# Fitting a nanobody to a helical patch on a DUF72 protein

How does a binder hold a surface that is oily in one place and charged right beside it? The site on this DUF72 domain-containing protein from Rhodoferax sp. TS-BS-61-7 poses that problem. Alanines and aromatic rings line a helical stretch, an arginine stands among them, and neighbouring loops offer both nonpolar side chains and backbone. Our binder is a nanobody of 122 residues.

Target sequence: MTVAQGTVLYRGTWLAPGRKFPDGSWFTPIFDKAVQYVGHTKYGLTPNQLESSIPFIFKTQVRREATFIVLEQSHIAAFERAYHPRAWQHEWLPEDIGKAIAMLPDSEGVVGFYRPVTEEYFFYDPSAEIDLVGKWEGMEALTELARVQPAEFE

Starting nanobody: QVQLVESGGGSVQPGESLRLSCQASGRSISRMAMAWYRQAPGKQRELVARIAITGITDYGDSAWGRFTISRDNTRNTVYLQMTSLNVEDTAVYYCNGFSIRLGATIEEDDYWGRGTQVTVSS

Predicted complex (target, then binder):
């Protein structure tokens, strides 16, 4: 699967104030999905992490034409069978799949994988493949979250 | 062509131990997840033990605490050490190899041996 240069991708997350680039590997072309991840990610934080971070929505662009492997749900099960599911270590498992794909024959030029079911791109090395073009941070990000999830936002 | 050949099956008495071997040929097991399955008469095939490419092991409920899977990549061989055998362990034991590769998409390769009989009887 080929993704054109300049394709816009978003990531919603929580990070220390003043961060200029996301530290994760997951990006979505759907803005409101990235906004929803601001709310969703909050539930995964420890109290100390929540106290020391603010919400972000990052806007990025694909730096150059890039090749992704389309990864269906059945393929995830195959990777889990081959490499063992450390599914309880959520962020670790996607990185292990990425490393496993990178070690396969004919994987040269592949920069990550795309999951159609979640509409998300995983990048092996986001800093090599994407450029930051904007962000919503702190109250700007919370304003977007309130728009997307008004009934649950207090 | 990838082949898996099981050996080490036989008849033993309850409480005894047995070690199964699975010799692979045609490809290195270093890039494969390896497993042992078993099938008793009239029952479905069930997972006994597996060892991932990473070396992480996992066991079926019936094998937990009694059986140990291991691999020797230099001999291209997978083992199942079975201890404290009981009559319910009587089955044909199958070696399985599993790998993935890039083709047009993600491709799965699944290899099976012919099996080796284990019989536990008094």
């Amino acid at each position: 699967m080929t993704v054109a240069q300049g394709t816009v991708l978003y990531r919603g997350t929580w990070l220390a104030p003043g961060r200029k680039f996301p530290d994760g590997s997951w990006f979505t072309p759907i803005f409101d999905k990235a906004v929803q991840y601001v709310g969703h990610t909050k539930y995964g934080l420890t109290p100390n992490q929540l106290e020391s971070s603010i919400p972000f929505i990052f806007k990025t662009q694909v730096r150059r034409e890039a090749t992704f492997i389309v990864l269906e749900q059945s393929h995830i099960a195959a990777f889990e069978r081959a490499y063992h599911p450390r599914a309880w270590q959520h962020e670790w498992l996607p990185e292990d799949i990425g490393k496993a794909i990178a070690m396969l024959p004919d994987s040269e030029g592949v920069v990550g994988f795309y999951r159609p079911v979640t509409e998300e791109y995983f990048f092996y090395d986001p800093s090599a493949e994407i450029d930051l073009v904007g962000k919503w941070e702190g109250m700007e990000a919370l304003t977007e979250l309130a728009r997307v999830q008004p009934a649950e936002f207090e | 062509q990838v082949q898996l050949v099981e050996s080490g099956g036989g008849s033993v008495q309850p409480g005894e131990s047995l070690r199964l071997s699975c010799q692979a040929s045609g490809r290195s097991i270093s890039r494969m997840a390896m497993a042992w399955y078993r099938q008793a008469p009239g029952k479905q095939r069930e997972l006994v033990a597996r060892i991932a490419i990473t070396g992480i092991t996992d066991y079926g409920d019936s094998a937990w605490g009694r059986f140990t899977i291991s691999r020797d990549n230099t001999r291209n061989t997978v083992y199942l050490q079975m201890t404290s055998l009981n009559v319910e362990d009587t089955a044909v034991y199958y070696c399985n190899g599993f790998s993935i590769r890039l083709g047009a998409t993600i491709e799965e390769d699944d290899y099976w041996g012919r099996g080796t009989q284990v019989t536990v009887s008094s």

Numbering runs sequentially along each chain and follows no antibody scheme. All structures and binding outcomes here are computed, and none has been checked by experiment.

At the start, the nanobody's CDR2 loop lies against target residues Ala82 to Arg86, while CDR3 covers the helix from His75 to Ala82 and reaches Ile69 and Leu104. Each candidate adds mutations to the running best, initially this design.

1. What happens with threonine in place of Ala52, leucine in place of Phe98 and valine in place of Arg101? Prediction: binding is sharply reduced. In the starting design, Ala52 of CDR2 sits against target Tyr83 and His84, and Phe98 of CDR3 covers target Ala78, Arg81 and Ala82. Arg101 has no lasting contact. The candidate finds no reliable binding position. A branched threonine might crowd the space alanine fills, but the mutations cannot be separated here.

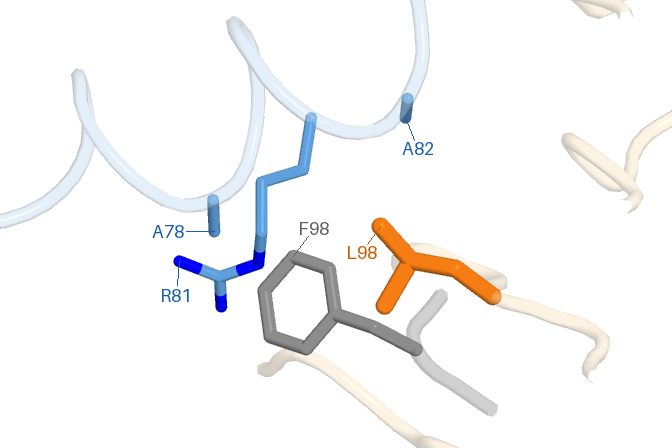
Leucine in place of Phe98 near target Ala78, Arg81 and Ala82, with the old side chain gray, the new one orange and target residues blue. In every panel, a dashed line is a polar contact in that particular model; the description keeps to bonds found in a majority of the models.

2. How does CDR3 fare with aspartate in place of Asn96, glutamate in place of Phe98 and serine in place of Ile106? Prediction: affinity decreases steeply. Asn96 hydrogen-bonds to target Arg81, and Ile106 rests on target Ile69, His75 and Phe79. Acids near an arginine sound attractive, yet no convincing complex forms. Stripping nonpolar surface from positions 98 and 106 may cost more than any charge pairing returns.

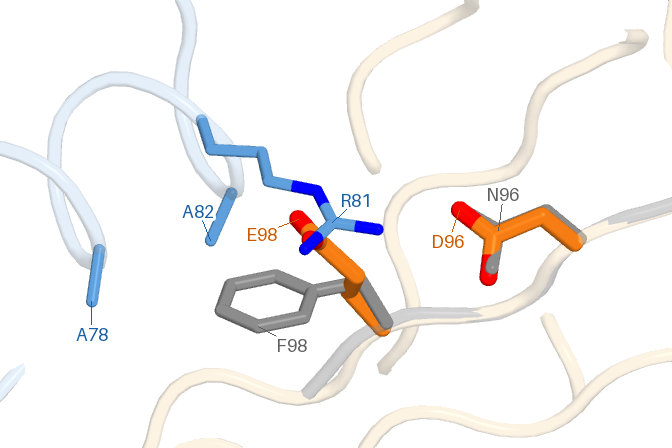
Glutamate in place of Phe98 and aspartate in place of Asn96, overlaid on the earlier pose beside target Ala78, Arg81 and Ala82.

3. What about glycine in place of Ala104, leucine in place of Ile106 and isoleucine in place of Glu108, all in CDR3? Prediction: the modelled interface improves. Leu106 keeps isoleucine's partners, target Ile69, His75 and Phe79. Where Glu108 met only target Ala78, Ile108 also reaches His75, and a nonpolar side chain plausibly suits that face of the helix. Binder position 104 has no persistent contact either way. The credit is shared, and this candidate becomes the running best.

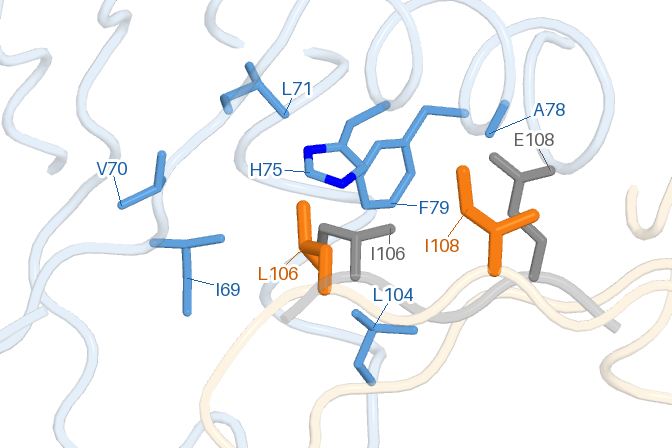
Leucine in place of Ile106 and isoleucine in place of Glu108, with target Ile69, His75, Ala78 and Phe79.

4. Suppose we put lysine in place of Arg31, histidine in place of Phe98 and leucine in place of Ile100? Prediction: the combination is very harmful. Arg31 of CDR1 leans on target Pro105, while Ile100 of CDR3 lies over target Ala78 and Phe79, next to the patch under Phe98. Each swap looks modest, but together they leave the docking uncertain. Histidine's more polar ring may be a poor cover for the target's alanines.

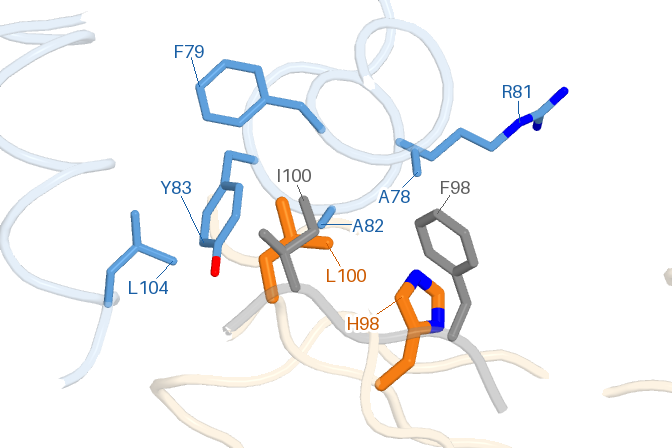
Leucine in place of Ile100 and histidine in place of Phe98, near target Ala78, Phe79, Arg81 and Ala82.

5. What follows from glycine in place of Ala52, glutamine in place of Leu102 and serine in place of Ile108? Prediction: a much poorer binder. In the running best, Ala52 only grazes target Ala82, Leu102 of CDR3 touches target Ile69 and Ser107, and Ile108 lies on target His75 and Ala78. No dependable arrangement remains. Every mutation makes its position less hydrophobic, a likely shared cause.

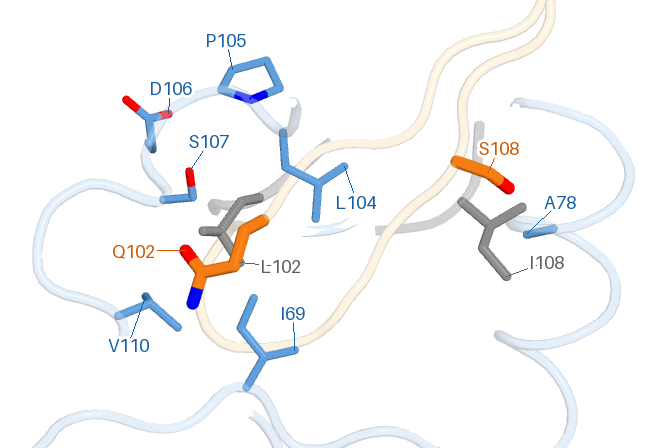
Glutamine in place of Leu102 and serine in place of Ile108, with target Ile69, Ala78, Leu104 and Ser107.

6. What does lysine in place of Asn96 do on its own? Prediction: binding is greatly reduced. The neutral amide that hydrogen-bonds to target Arg81 gives way to a longer, positive side chain, and the nanobody no longer docks convincingly. Lysine cannot accept a hydrogen bond from arginine and would be expected to repel it.

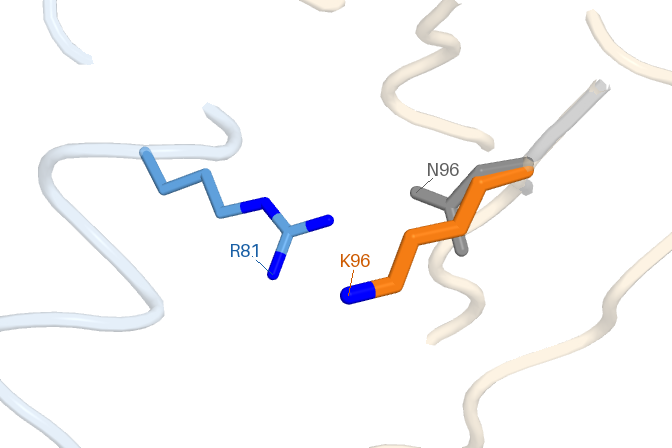
Lysine in place of Asn96, overlaid on the earlier pose next to target Arg81.

7. And alanine in place of Thr54, together with proline in place of Phe98? Prediction: the modelled interface deteriorates badly. Thr54 of CDR2 contacts target Tyr83, and Phe98 spans target Ala78, Arg81 and Ala82. The candidate has no trustworthy placement. Both side chains shrink, and proline also removes a backbone hydrogen-bond donor, so it may distort CDR3.

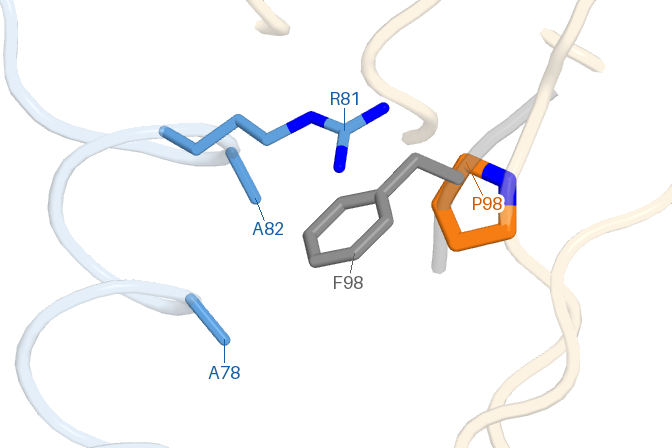
Proline in place of Phe98, overlaid on the earlier pose with target Ala78, Arg81 and Ala82.

8. What comes of leucine in place of Phe98 and isoleucine in place of Leu106? Prediction: binding is essentially unchanged. Leu98 still meets target Ala78 and Arg81 but lets go of Ala82. Ile106 keeps target Ile69 and His75 but loses Phe79. Both remain hydrophobic, which appears sufficient here, so position 98 need not be aromatic. The running best stays as it is.

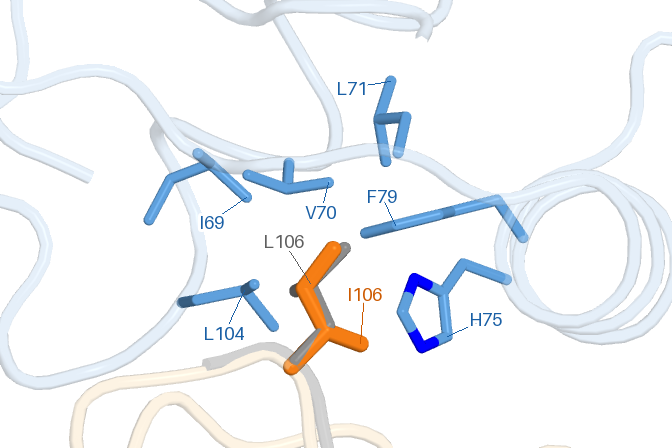
Isoleucine in place of Leu106, with target Ile69, Leu71, His75 and Phe79.

9. How does glutamate in place of Ala33, in CDR1, change things? Prediction: affinity increases. Alanine simply touches target Ala82. Glutamate keeps that contact and adds a salt bridge to target Arg81. The binder's Arg50 now also lies near Arg81, an unfavourable meeting of like charges that the new acid may help offset. This single mutation is carried into the running best.

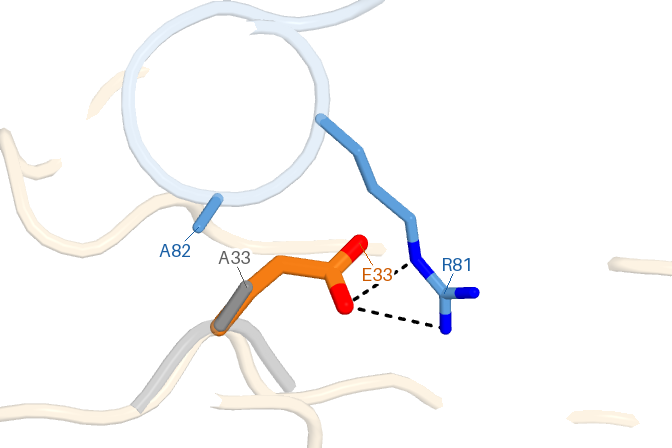
Glutamate in place of Ala33, beside target Arg81 and Ala82.

10. What is the effect of glycine in place of Arg31? Prediction: the mutation is harmless, with no clear gain. Arg31 hydrogen-bonds to the backbone of target Met103 and rests on Pro105. Glycine does neither, and the binder's Asp58 also parts from target Pro85. These contacts evidently add little in the model. The running best keeps its arginine.

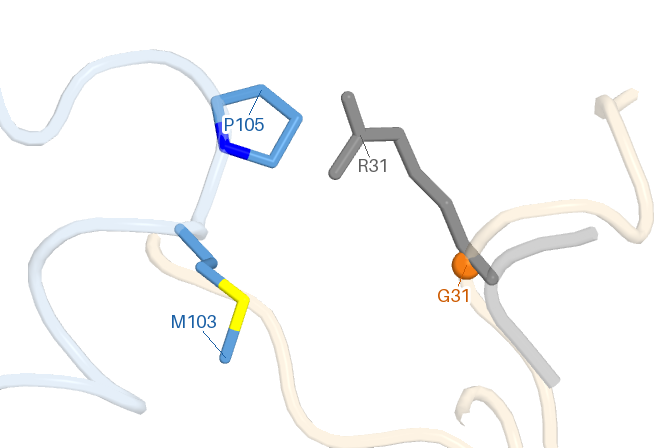
Glycine in place of Arg31, near target Met103 and Pro105.

11. What if CDR3 carries valine in place of Arg101 and arginine in place of Gly103? Prediction: binding is improved. Neither original residue has a consistent target contact. Val101 just brushes target Leu104, and Arg103 engages nothing steadily. Elsewhere, the binder's Ile56 gains target His84 and Arg86, and Ile100 gains target His75 as Ile108 loses it. The mutated residues' own contacts hardly explain the result, so the nanobody may be settling differently. Both mutations join the running best.

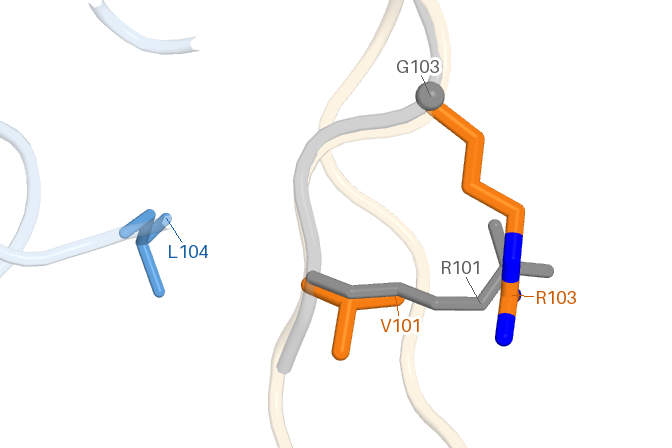
Valine in place of Arg101 and arginine in place of Gly103, with target Leu104.

12. Where do aspartate in place of Glu33, valine in place of Leu102 and phenylalanine in place of Leu106 lead? Prediction: affinity decreases markedly. In the running best, Glu33 pairs with target Arg81, and Leu102 sits against target Ile69, Leu104 and Ser107. Leu106 contacts target Ile69, His75 and Phe79, with its backbone hydrogen-bonded to His75. The candidate has no well-defined bound position. Aspartate and valine may fall short of their partners, or phenylalanine may be too bulky.

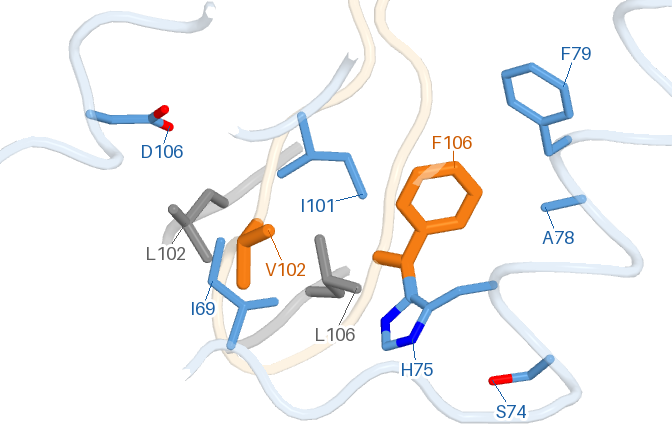
Phenylalanine in place of Leu106 and valine in place of Leu102, with target Ile69, His75, Ala78 and Phe79.

13. What about lysine in place of Glu33, tyrosine in place of Phe98 and threonine in place of Asp110? Prediction: a far poorer binder, with no credible docking. Lysine turns the salt-bridge partner of target Arg81 into a like charge, the most obvious suspect. Tyrosine also brings a hydroxyl to the patch around target Ala78 and Ala82. Asp110 of CDR3, paired with Arg81 in the starting design, has no stable target contact by this stage.

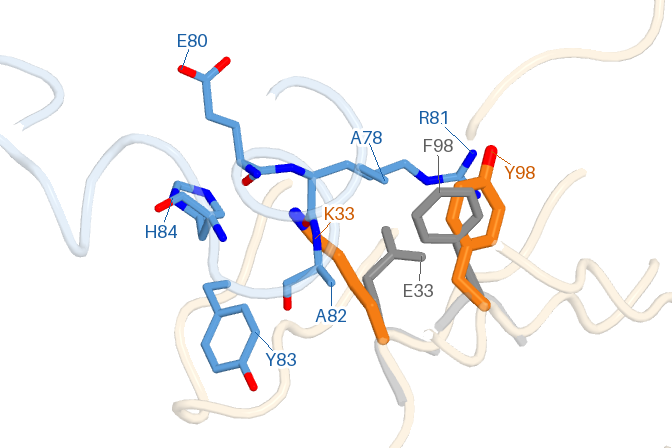
Tyrosine in place of Phe98 and lysine in place of Glu33, overlaid on the earlier pose near target Ala78, Arg81 and Ala82.

14. How do tyrosine in place of Leu102 and isoleucine in place of Leu106 perform? Prediction: the modelled interface deteriorates. Tyr102 retains target Ile69, Leu104 and Ser107 and adds target Asp106 and Val110. The binder's Ile106 keeps leucine's nonpolar contacts but lacks the backbone hydrogen bond to target His75, and Ile100 loses His75 too. The larger ring may nudge CDR3 away from the helix, though neither mutation is isolated. Touching more of the target does not ensure a better fit.

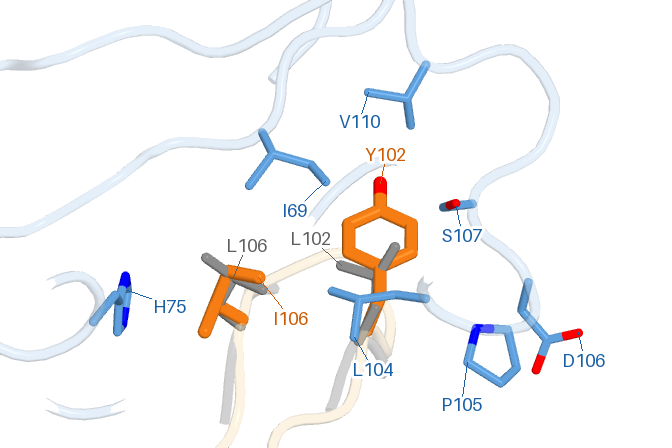
Tyrosine in place of Leu102 and isoleucine in place of Leu106, with target Ile69, His75, Leu104, Asp106, Ser107 and Val110.

15. What happens with histidine in place of Leu106 alone? Prediction: the mutation is severely harmful. Leucine nestles among target Ile69, His75 and Phe79, and with histidine there the nanobody cannot be placed with confidence. A flat, polar ring probably fits poorly where the branched hydrocarbon chains of leucine and isoleucine are both accommodated.

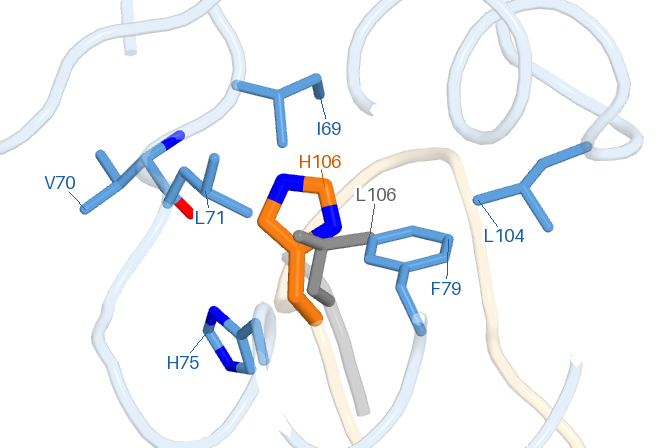
Histidine in place of Leu106, overlaid on the earlier pose among target Ile69, Leu71, His75 and Phe79.

The best design overall is candidate 11, which differs from the start by Glu33, Val101, Arg103, Gly104, Leu106 and Ile108. It is a far better predicted binder than the starting nanobody, although confidence in its modelled interface is only moderate.

Final nanobody: QVQLVESGGGSVQPGESLRLSCQASGRSISRMEMAWYRQAPGKQRELVARIAITGITDYGDSAWGRFTISRDNTRNTVYLQMTSLNVEDTAVYYCNGFSIVLRGTLEIDDYWGRGTQVTVSS

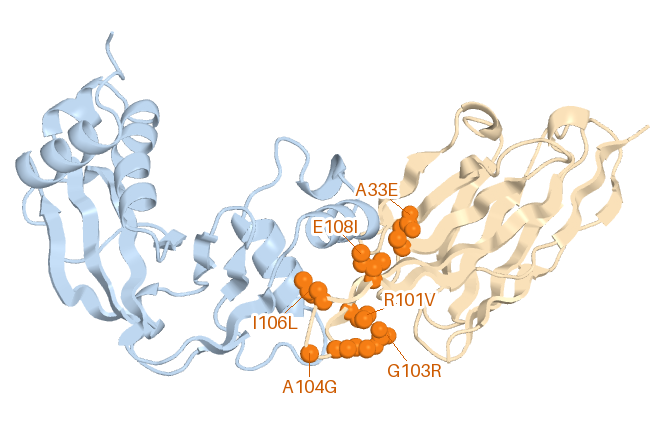
The whole final complex, with the target pale blue, the binder pale orange and side chains that differ from the start as orange spheres.

So what does this target want? The predictions favor a hydrophobic CDR3 face over the target's Ile69, His75, Ala78, Phe79 and Leu104. That means phenylalanine or leucine at binder position 98, isoleucine at 100 and 108, leucine at 102, and leucine or perhaps isoleucine at 106. In CDR2, Ala52, Ile53, Thr54 and Ile56 follow the target from Ala82 to Ala87, with hydrogen bonds from Ile53 and Thr54 to its backbone. Beside target Arg81, the predictions favor glutamate at 33 and the neutral amide of Asn96, whereas the side chain of binder Arg31 appears dispensable.

The clearest things to avoid are lysine at 96 and histidine at 106, each predicted to be very harmful alone. Evidence from combined mutations also argues, less firmly, against a positive charge at 33, polar residues across the hydrophobic face, and bulky rings at 102 or 106.